Design review of a minibinder against a DUF3806 domain protein

The site on this target, a DUF3806 domain-containing protein from Hymenobacteraceae, posed a problem of mixed chemistry. Its largely helical surface placed leucine, isoleucine, valine and phenylalanine side chains close to acidic and other polar groups. A binder had to cover nonpolar surface while leaving the neighbouring charges either paired or in contact with water. All structures and outcomes described here were computed by a predictive model rather than measured, and real binding may differ.

Target sequence: MAETKDKEAIQQLYNKVLPSLAERAYKHLTDVVALFDDFRLEKVVDTWTKDKNAASENEISLENGNVSQIGLQLQLLGFQRPGANAFDLYKDLVFKLEYSSYTVGPDRTITWLEKPYYYQWSNQELEDLAVQWTEEVIDDLTRQLQSLK

Starting binder sequence: SNEDPDGRVRVEYRYEDDDGEQEGELVFDSKAELRAFRHRFVIAYASGKTDKSDAPAQALMAAVLTALSQ

Structure prediction before any mutation:
Amino acid sequence: MAETKDKEAIQQLYNKVLPSLAERAYKHLTDVVALFDDFRLEKVVDTWTKDKNAASENEISLENGNVSQIGLQLQLLGFQRPGANAFDLYKDLVFKLEYSSYTVGPDRTITWLEKPYYYQWSNQELEDLAVQWTEEVIDDLTRQLQSLK
Amino acid sequence: SNEDPDGRVRVEYRYEDDDGEQEGELVFDSKAELRAFRHRFVIAYASGKTDKSDAPAQALMAAVLTALSQ
Repeated sequence: MAETKDKEAIQQLYNKVLPSLAERAYKHLTDVVALFDDFRLEKVVDTWTKDKNAASENEISLENGNVSQIGLQLQLLGFQRPGANAFDLYKDLVFKLEYSSYTVGPDRTITWLEKPYYYQWSNQELEDLAVQWTEEVIDDLTRQLQSLK
Repeated sequence: SNEDPDGRVRVEYRYEDDDGEQEGELVFDSKAELRAFRHRFVIAYASGKTDKSDAPAQALMAAVLTALSQ
């Protein structure tokens, strides 16, 4: 009846949705990436935050279906501008995996959207989220550039 | 009032040069186009293609960021 968090639902997000978002985000950021010494855009899994189920002794993992958070992490390291201080940019995209749904946002406290498990993302929805997320990166870059004054 | 394309965004900016106070204006068809311009402008600025001492460029950057924060 009700679709709830399970191993296959989480793996579908991790293996299908996150890679598509990462690819789309990267396409919007290629010129930004060129401004930095190093770049990493990776899928991440929170393997250290225990579920409140005190009876569970299982390791937190995708395999065990007991992960509370997955997402993307962007690292842009070593801004390359002559005469300017180097700085780094870090940006997360957070999927909070709750019992009957998951939420997506820029951190654990802000929700941009909520989806039931097994929801079929359209290409336009994936693109819109990738754009929203990369606009956050551009905002952060802009703020860093203004602070160099 | 909203005009079609009523999402138009006007960005006015002011700067000072040897001739005194100057001003300029850019008009965008939408906030999305303003964001696209901001993206390109920020990249040019970050790459050093826009001199920090270039008063028109500095004033425009500030005005664009203000317009996007509204």

The 70-residue binder met the target mainly through its first helix, with some help from its second. Each variant was made from the best design up to that point, called the current lead, and compared with it. All replacements were in the binder.

1. S47K replaced a serine in the first helix that only grazed the target's L35. Predicted affinity improved over the starting design, and the variant became the current lead. The lysine lay against L35, which suggested that its long hydrocarbon stem covered nonpolar surface that serine could hardly reach.

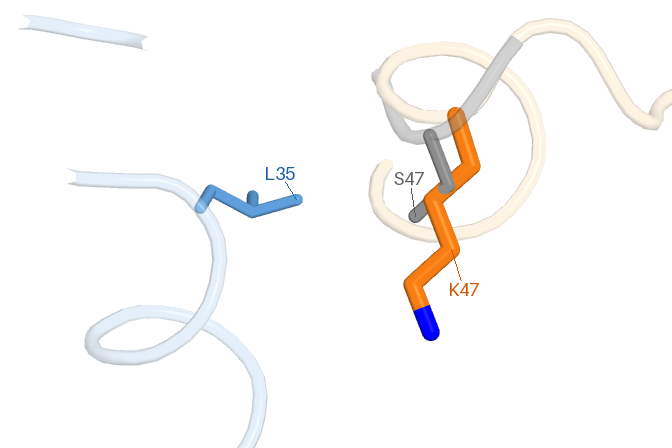
S47K beside target L35, with the old side chain in gray, the new one in orange and the target in blue. Here and below, any dashes link polar atoms that lie close in one sampled model; the text goes by what most predictions agree on, which may be fewer bonds.

2. V27S put a small polar residue in the second strand, where the valine had made no persistent contact with the target. In silico, the replacement raised affinity, and it was carried forward. The serine had no regular partner on the target either, so the contacts did not explain the gain.

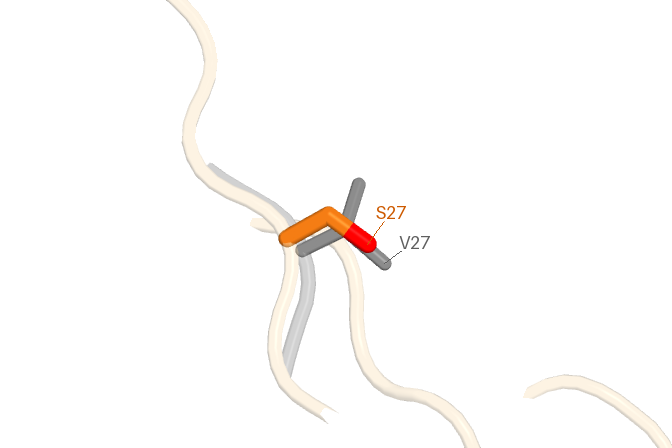
V27S, with no target residue near enough to be drawn.

3. H39E changed a first-helix histidine that hydrogen-bonded to the target's D31 and rested against both D31 and I138. It made predicted binding weaker, and H39 stayed. The glutamate still touched I138, but it lost the bond to D31 and sat close to the target's E135. Trading a hydrogen bond for repulsion between acids probably accounted for the decline.

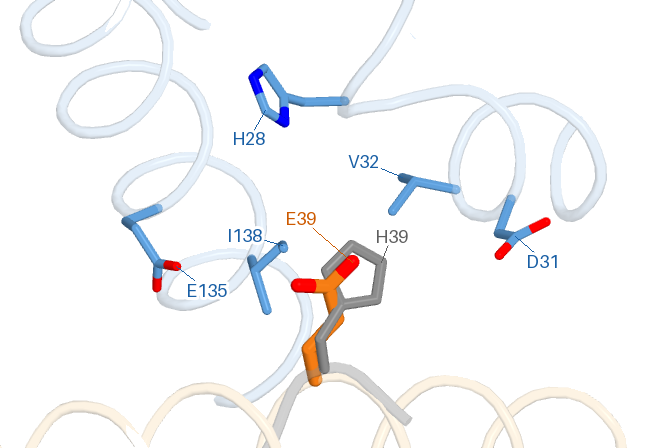
H39E among target residues H28, D31, V32, E135 and I138.

4. R35E, Y45N and M61R were made together. In the first helix, R35 had leaned on the target's E135, while Y45 touched L145 and made a backbone hydrogen bond to R81. In the second, M61 had covered target residues T142, L145 and Q146. The modelled hold on the target became far looser, and the variant was dropped. No reliable bound arrangement emerged. An acid facing E135 or the loss of packing around L145 could have been responsible, but the three effects could not be separated.

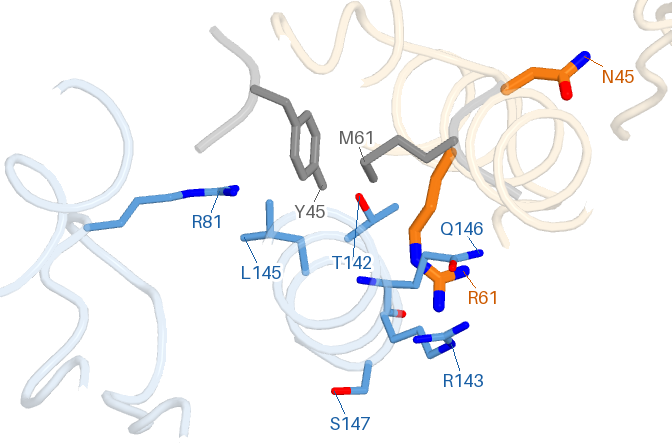
M61R and Y45N laid onto the earlier design's pose, near target R81, T142, L145 and Q146.

5. A46I enlarged a first-helix alanine that nestled against the target's L35, F79 and L145. Predicted affinity fell far below that of the current lead, so the alanine was kept. The variant could not be placed on the target with confidence. Isoleucine matched the nonpolar character of these neighbours, so its branched bulk was the likelier difficulty.

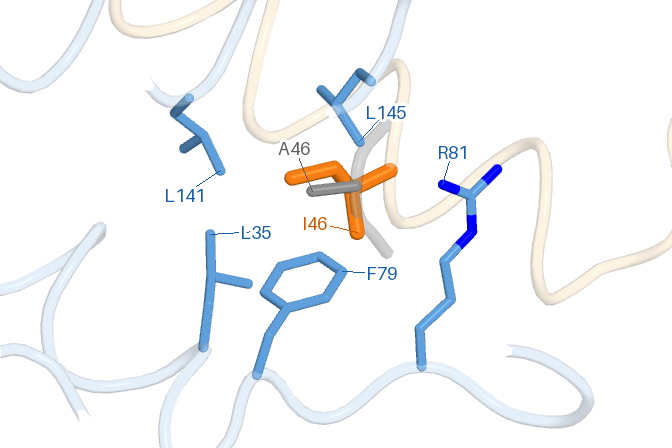
A46I with target L35, F79, R81, L141 and L145.

6. L65M exchanged a second-helix leucine that lay against the target's D139 and R143. Computed affinity rose, and the variant became the current lead. Methionine kept both contacts and added the target's T142, while the binder's R38 gained packing against D139. A flexible, unbranched chain may have settled onto this polar surface more easily than leucine did, although the added contacts were not necessarily the cause.

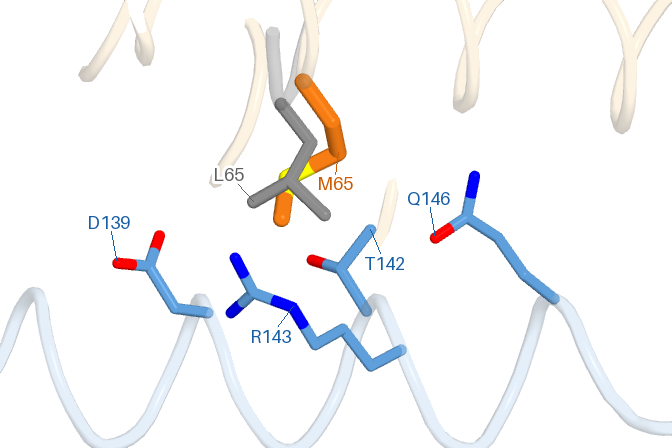
L65M with target D139, T142, R143 and Q146.

7. R38K, I43R and A62R were combined. In the first helix, R38 had formed salt bridges with the target's E135 and D139 and touched I138, while I43 rested on D31 and V32. In the second, A62 had only brushed the target's Q146. The combination made predicted binding much weaker and was set aside. There was no trustworthy pose to inspect. Placing a long, charged residue against V32 was one plausible cost and shortening the reach to the acids another, but no single replacement could be blamed.

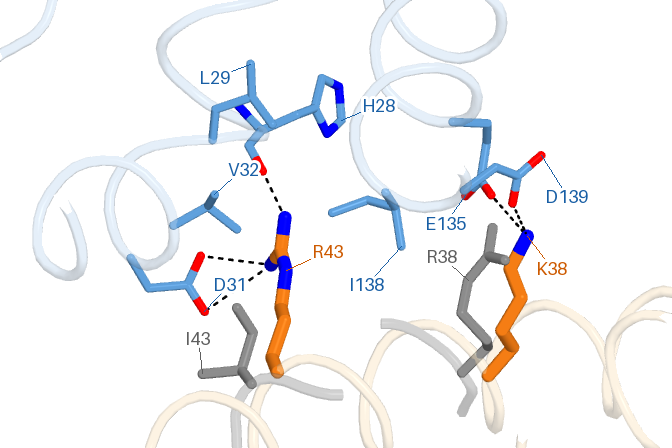
I43R and R38K, with target residues including D31, V32, E135, I138 and D139.

8. A62M lengthened that same second-helix alanine at the fringe of the target's Q146. The binder's predicted hold loosened, and A62 was retained. Methionine made no more than glancing contact with Q146, and the binder's R38 lost its packing against the target's D139. The extra bulk seemed to add no useful surface and may have disturbed the fit elsewhere.

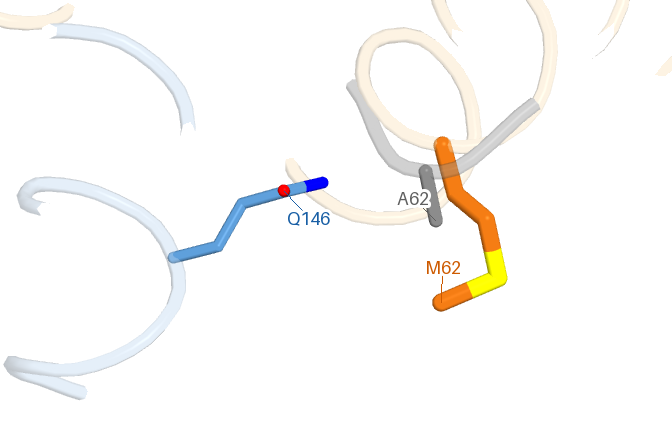
A62M beside target Q146.

9. M65S shortened the methionine that spanned the target's D139, T142 and R143. Predicted affinity was about the same as that of the current lead, which kept M65. Serine scarcely reached T142, and the binder's R38, V42 and M61 lost packing against the target's D139, T142 and Q146, respectively. These losses did not explain the level result. They suggested that the earlier gain from L65M owed more to removing leucine than to the contacts methionine added.

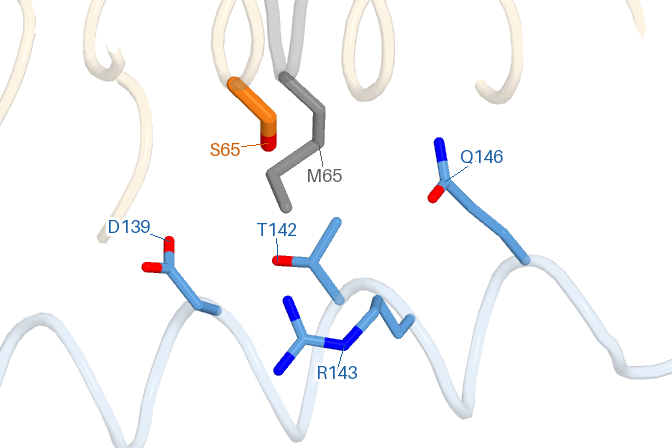
M65S with target D139, T142, R143 and Q146.

10. I43N put an amide in place of the first-helix isoleucine that sat against the target's D31 and V32. In silico, affinity dropped sharply, and the replacement was discarded. The model found no convincing way to seat this variant. Together with the earlier variant containing I43R, this pointed to a preference for a nonpolar residue here, perhaps because a polar group shed water near V32 without finding a partner.

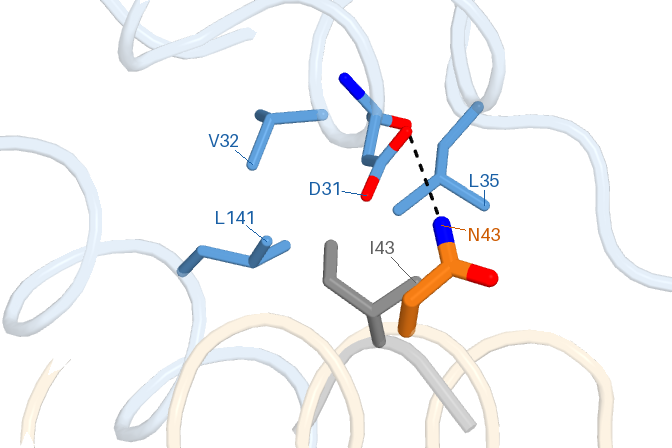
I43N with target D31, V32, L35 and L141.

11. R38M, I43V and Q58R were introduced together. R38 had paired with the target's E135 and D139 and touched I138, I43 had contacted D31 and V32, and Q58 in the second helix had hydrogen-bonded to the target backbone at L145. The set made predicted binding stronger, and all three were carried forward. M38 lay on the target's I138 and T142, while V43 kept only D31. R58 hydrogen-bonded to the target backbone at L145, Q146 and L148, and also engaged Q146 through packing and its own backbone. The binder's R35 gained a salt bridge to D139, which M65 no longer touched. Arginine plausibly suited the exposed carbonyls at the end of the target helix, and R35 may have offset the lost bridges of R38, but no variant isolated any one contribution.

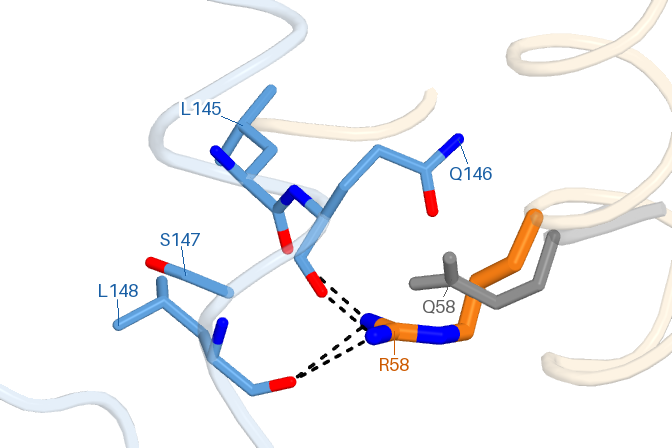
Q58R with target L145, Q146, S147 and L148.

12. D6N removed the charge from a loop residue that had no lasting contact with the target. The modelled hold was neither appreciably tighter nor looser, and D6 stayed. Asparagine likewise remained off the interface. Elsewhere, the binder's M65 regained the target's D139, while R58 lost its hydrogen bond to L145 and its packing on Q146. These shifts apparently cancelled out or mattered little.

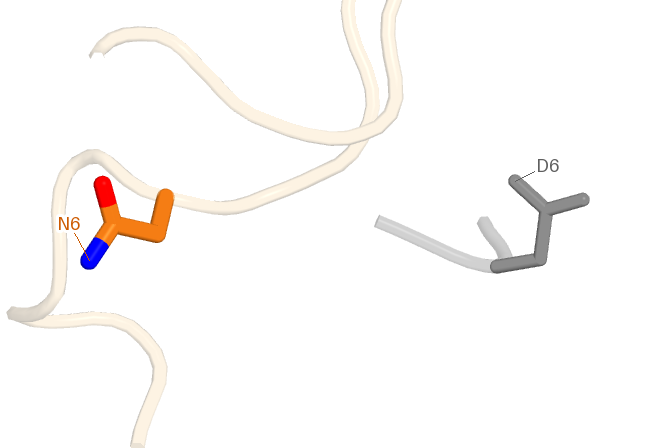
D6N, with the old binder laid onto the new pose and no target residue near enough to be drawn.

13. A46E introduced an acid at the alanine that faced the target's L35, F79 and L145. Predicted affinity was greatly diminished relative to the current lead, and the variant was not kept. Its position on the target was left uncertain. Glutamate probably shared isoleucine's problem of size, with the further cost of burying a charge among hydrophobic residues.

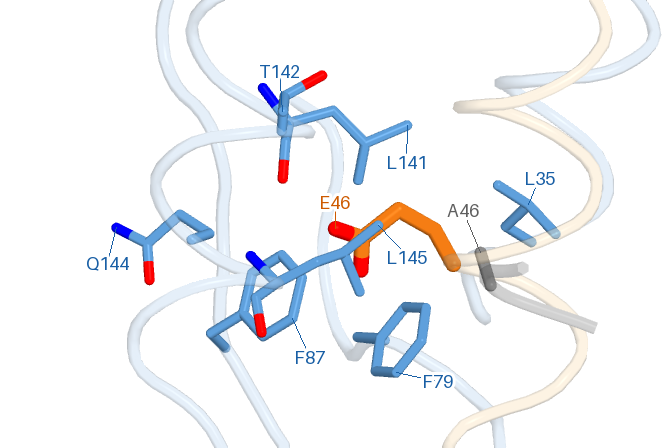
A46E laid onto the earlier design's pose, with target residues including L35, F79, L141 and L145.

14. Y45R, G48W and R58V were tried as a set. Y45 had rested on the target's L145, G48 lay in a loop with no regular target partner, and R58 had bonded to the target backbone at L145, Q146 and L148. Computed affinity fell steeply, and none of the three was adopted. No dependable complex was obtained. A valine side chain could not have supplied arginine's hydrogen bonds, but losing the tyrosine ring or the flexibility of glycine might have mattered as much.

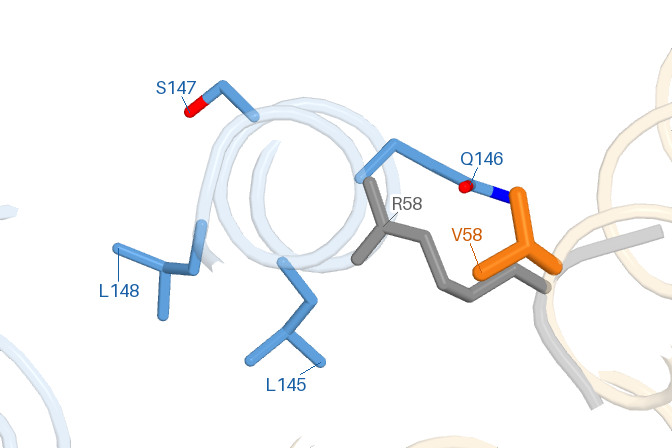
R58V laid onto the earlier design's pose, beside target L145, Q146, S147 and L148.

15. H39V substituted a nonpolar residue for the histidine that bonded to the target's D31 and touched I138. It made predicted binding far weaker, and H39 was kept. Valine retained I138 but lost D31 entirely. The binder also lost the salt bridge from R35 to D139, the packing of V42 on T142 and the hydrogen bond from R58 to L145. New contacts from its R35, V43 and M65 to the target's V131, L35 and D139, respectively, did not compensate. Both replacements of H39 had given up the bond to D31, which suggested that it helped to position the whole helix.

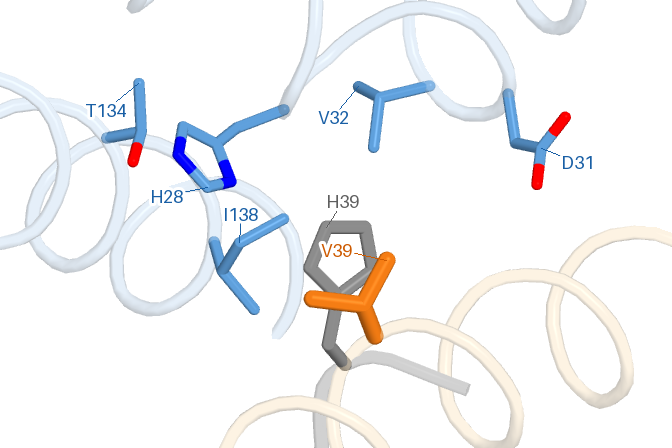
H39V with target H28, D31, V32, T134 and I138.

16. A46F placed an aromatic ring where alanine met the target's L35, F79 and L145. The predicted hold became much looser, and the current lead was unchanged. The model could not settle on a credible pose. Branched, acidic and aromatic replacements had all fared badly here, making lack of room the simplest shared explanation.

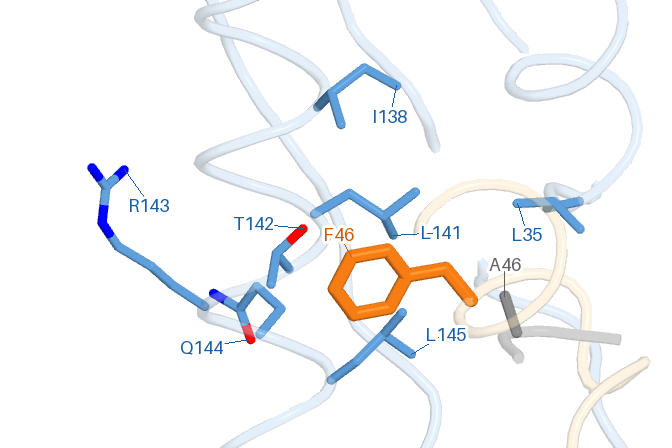
A46F laid onto the earlier design's pose, with target residues including L35, I138, L141, T142 and L145.

The best design overall was variant 11, which carried V27S, R38M, I43V, S47K, Q58R and L65M. It was predicted to bind far better than the starting design, and its interface was modelled with confidence.

Final binder sequence: SNEDPDGRVRVEYRYEDDDGEQEGELSFDSKAELRAFMHRFVVAYAKGKTDKSDAPARALMAAVMTALSQ

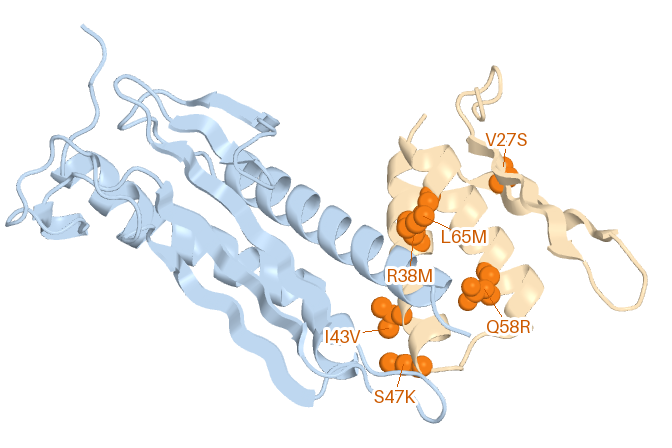
The whole final complex, with the target in pale blue, the binder in pale orange and side chains that differ from the start as orange spheres.

The predictions favored a first helix with a compact nonpolar face and a well-placed polar anchor. The clearest preferences were for alanine at binder position 46, against the target's L35, F79 and L145, and for histidine at 39, hydrogen-bonded to the target's D31. Position 43 appeared to need an aliphatic residue such as isoleucine or valine, and position 47 did better with lysine reaching L35 than with serine. The binder's M38, V42, Y45 and M61 completed the packing along the target helix from I138 to Q146, although none was tested alone.

Around that face, the favored design had arginine at binder position 35, paired with the target's E135 and D139, and at 58, bonded to the backbone at the end of the target helix. Support for both came only from modelled contacts and combined replacements. Position 65 accepted methionine or serine about equally, and serine at 27 helped for no evident reason. The predictions argued against anything larger than alanine at 46, a polar residue at 43, a longer side chain at 62, and any replacement at 39 that gave up the hydrogen bond to D31.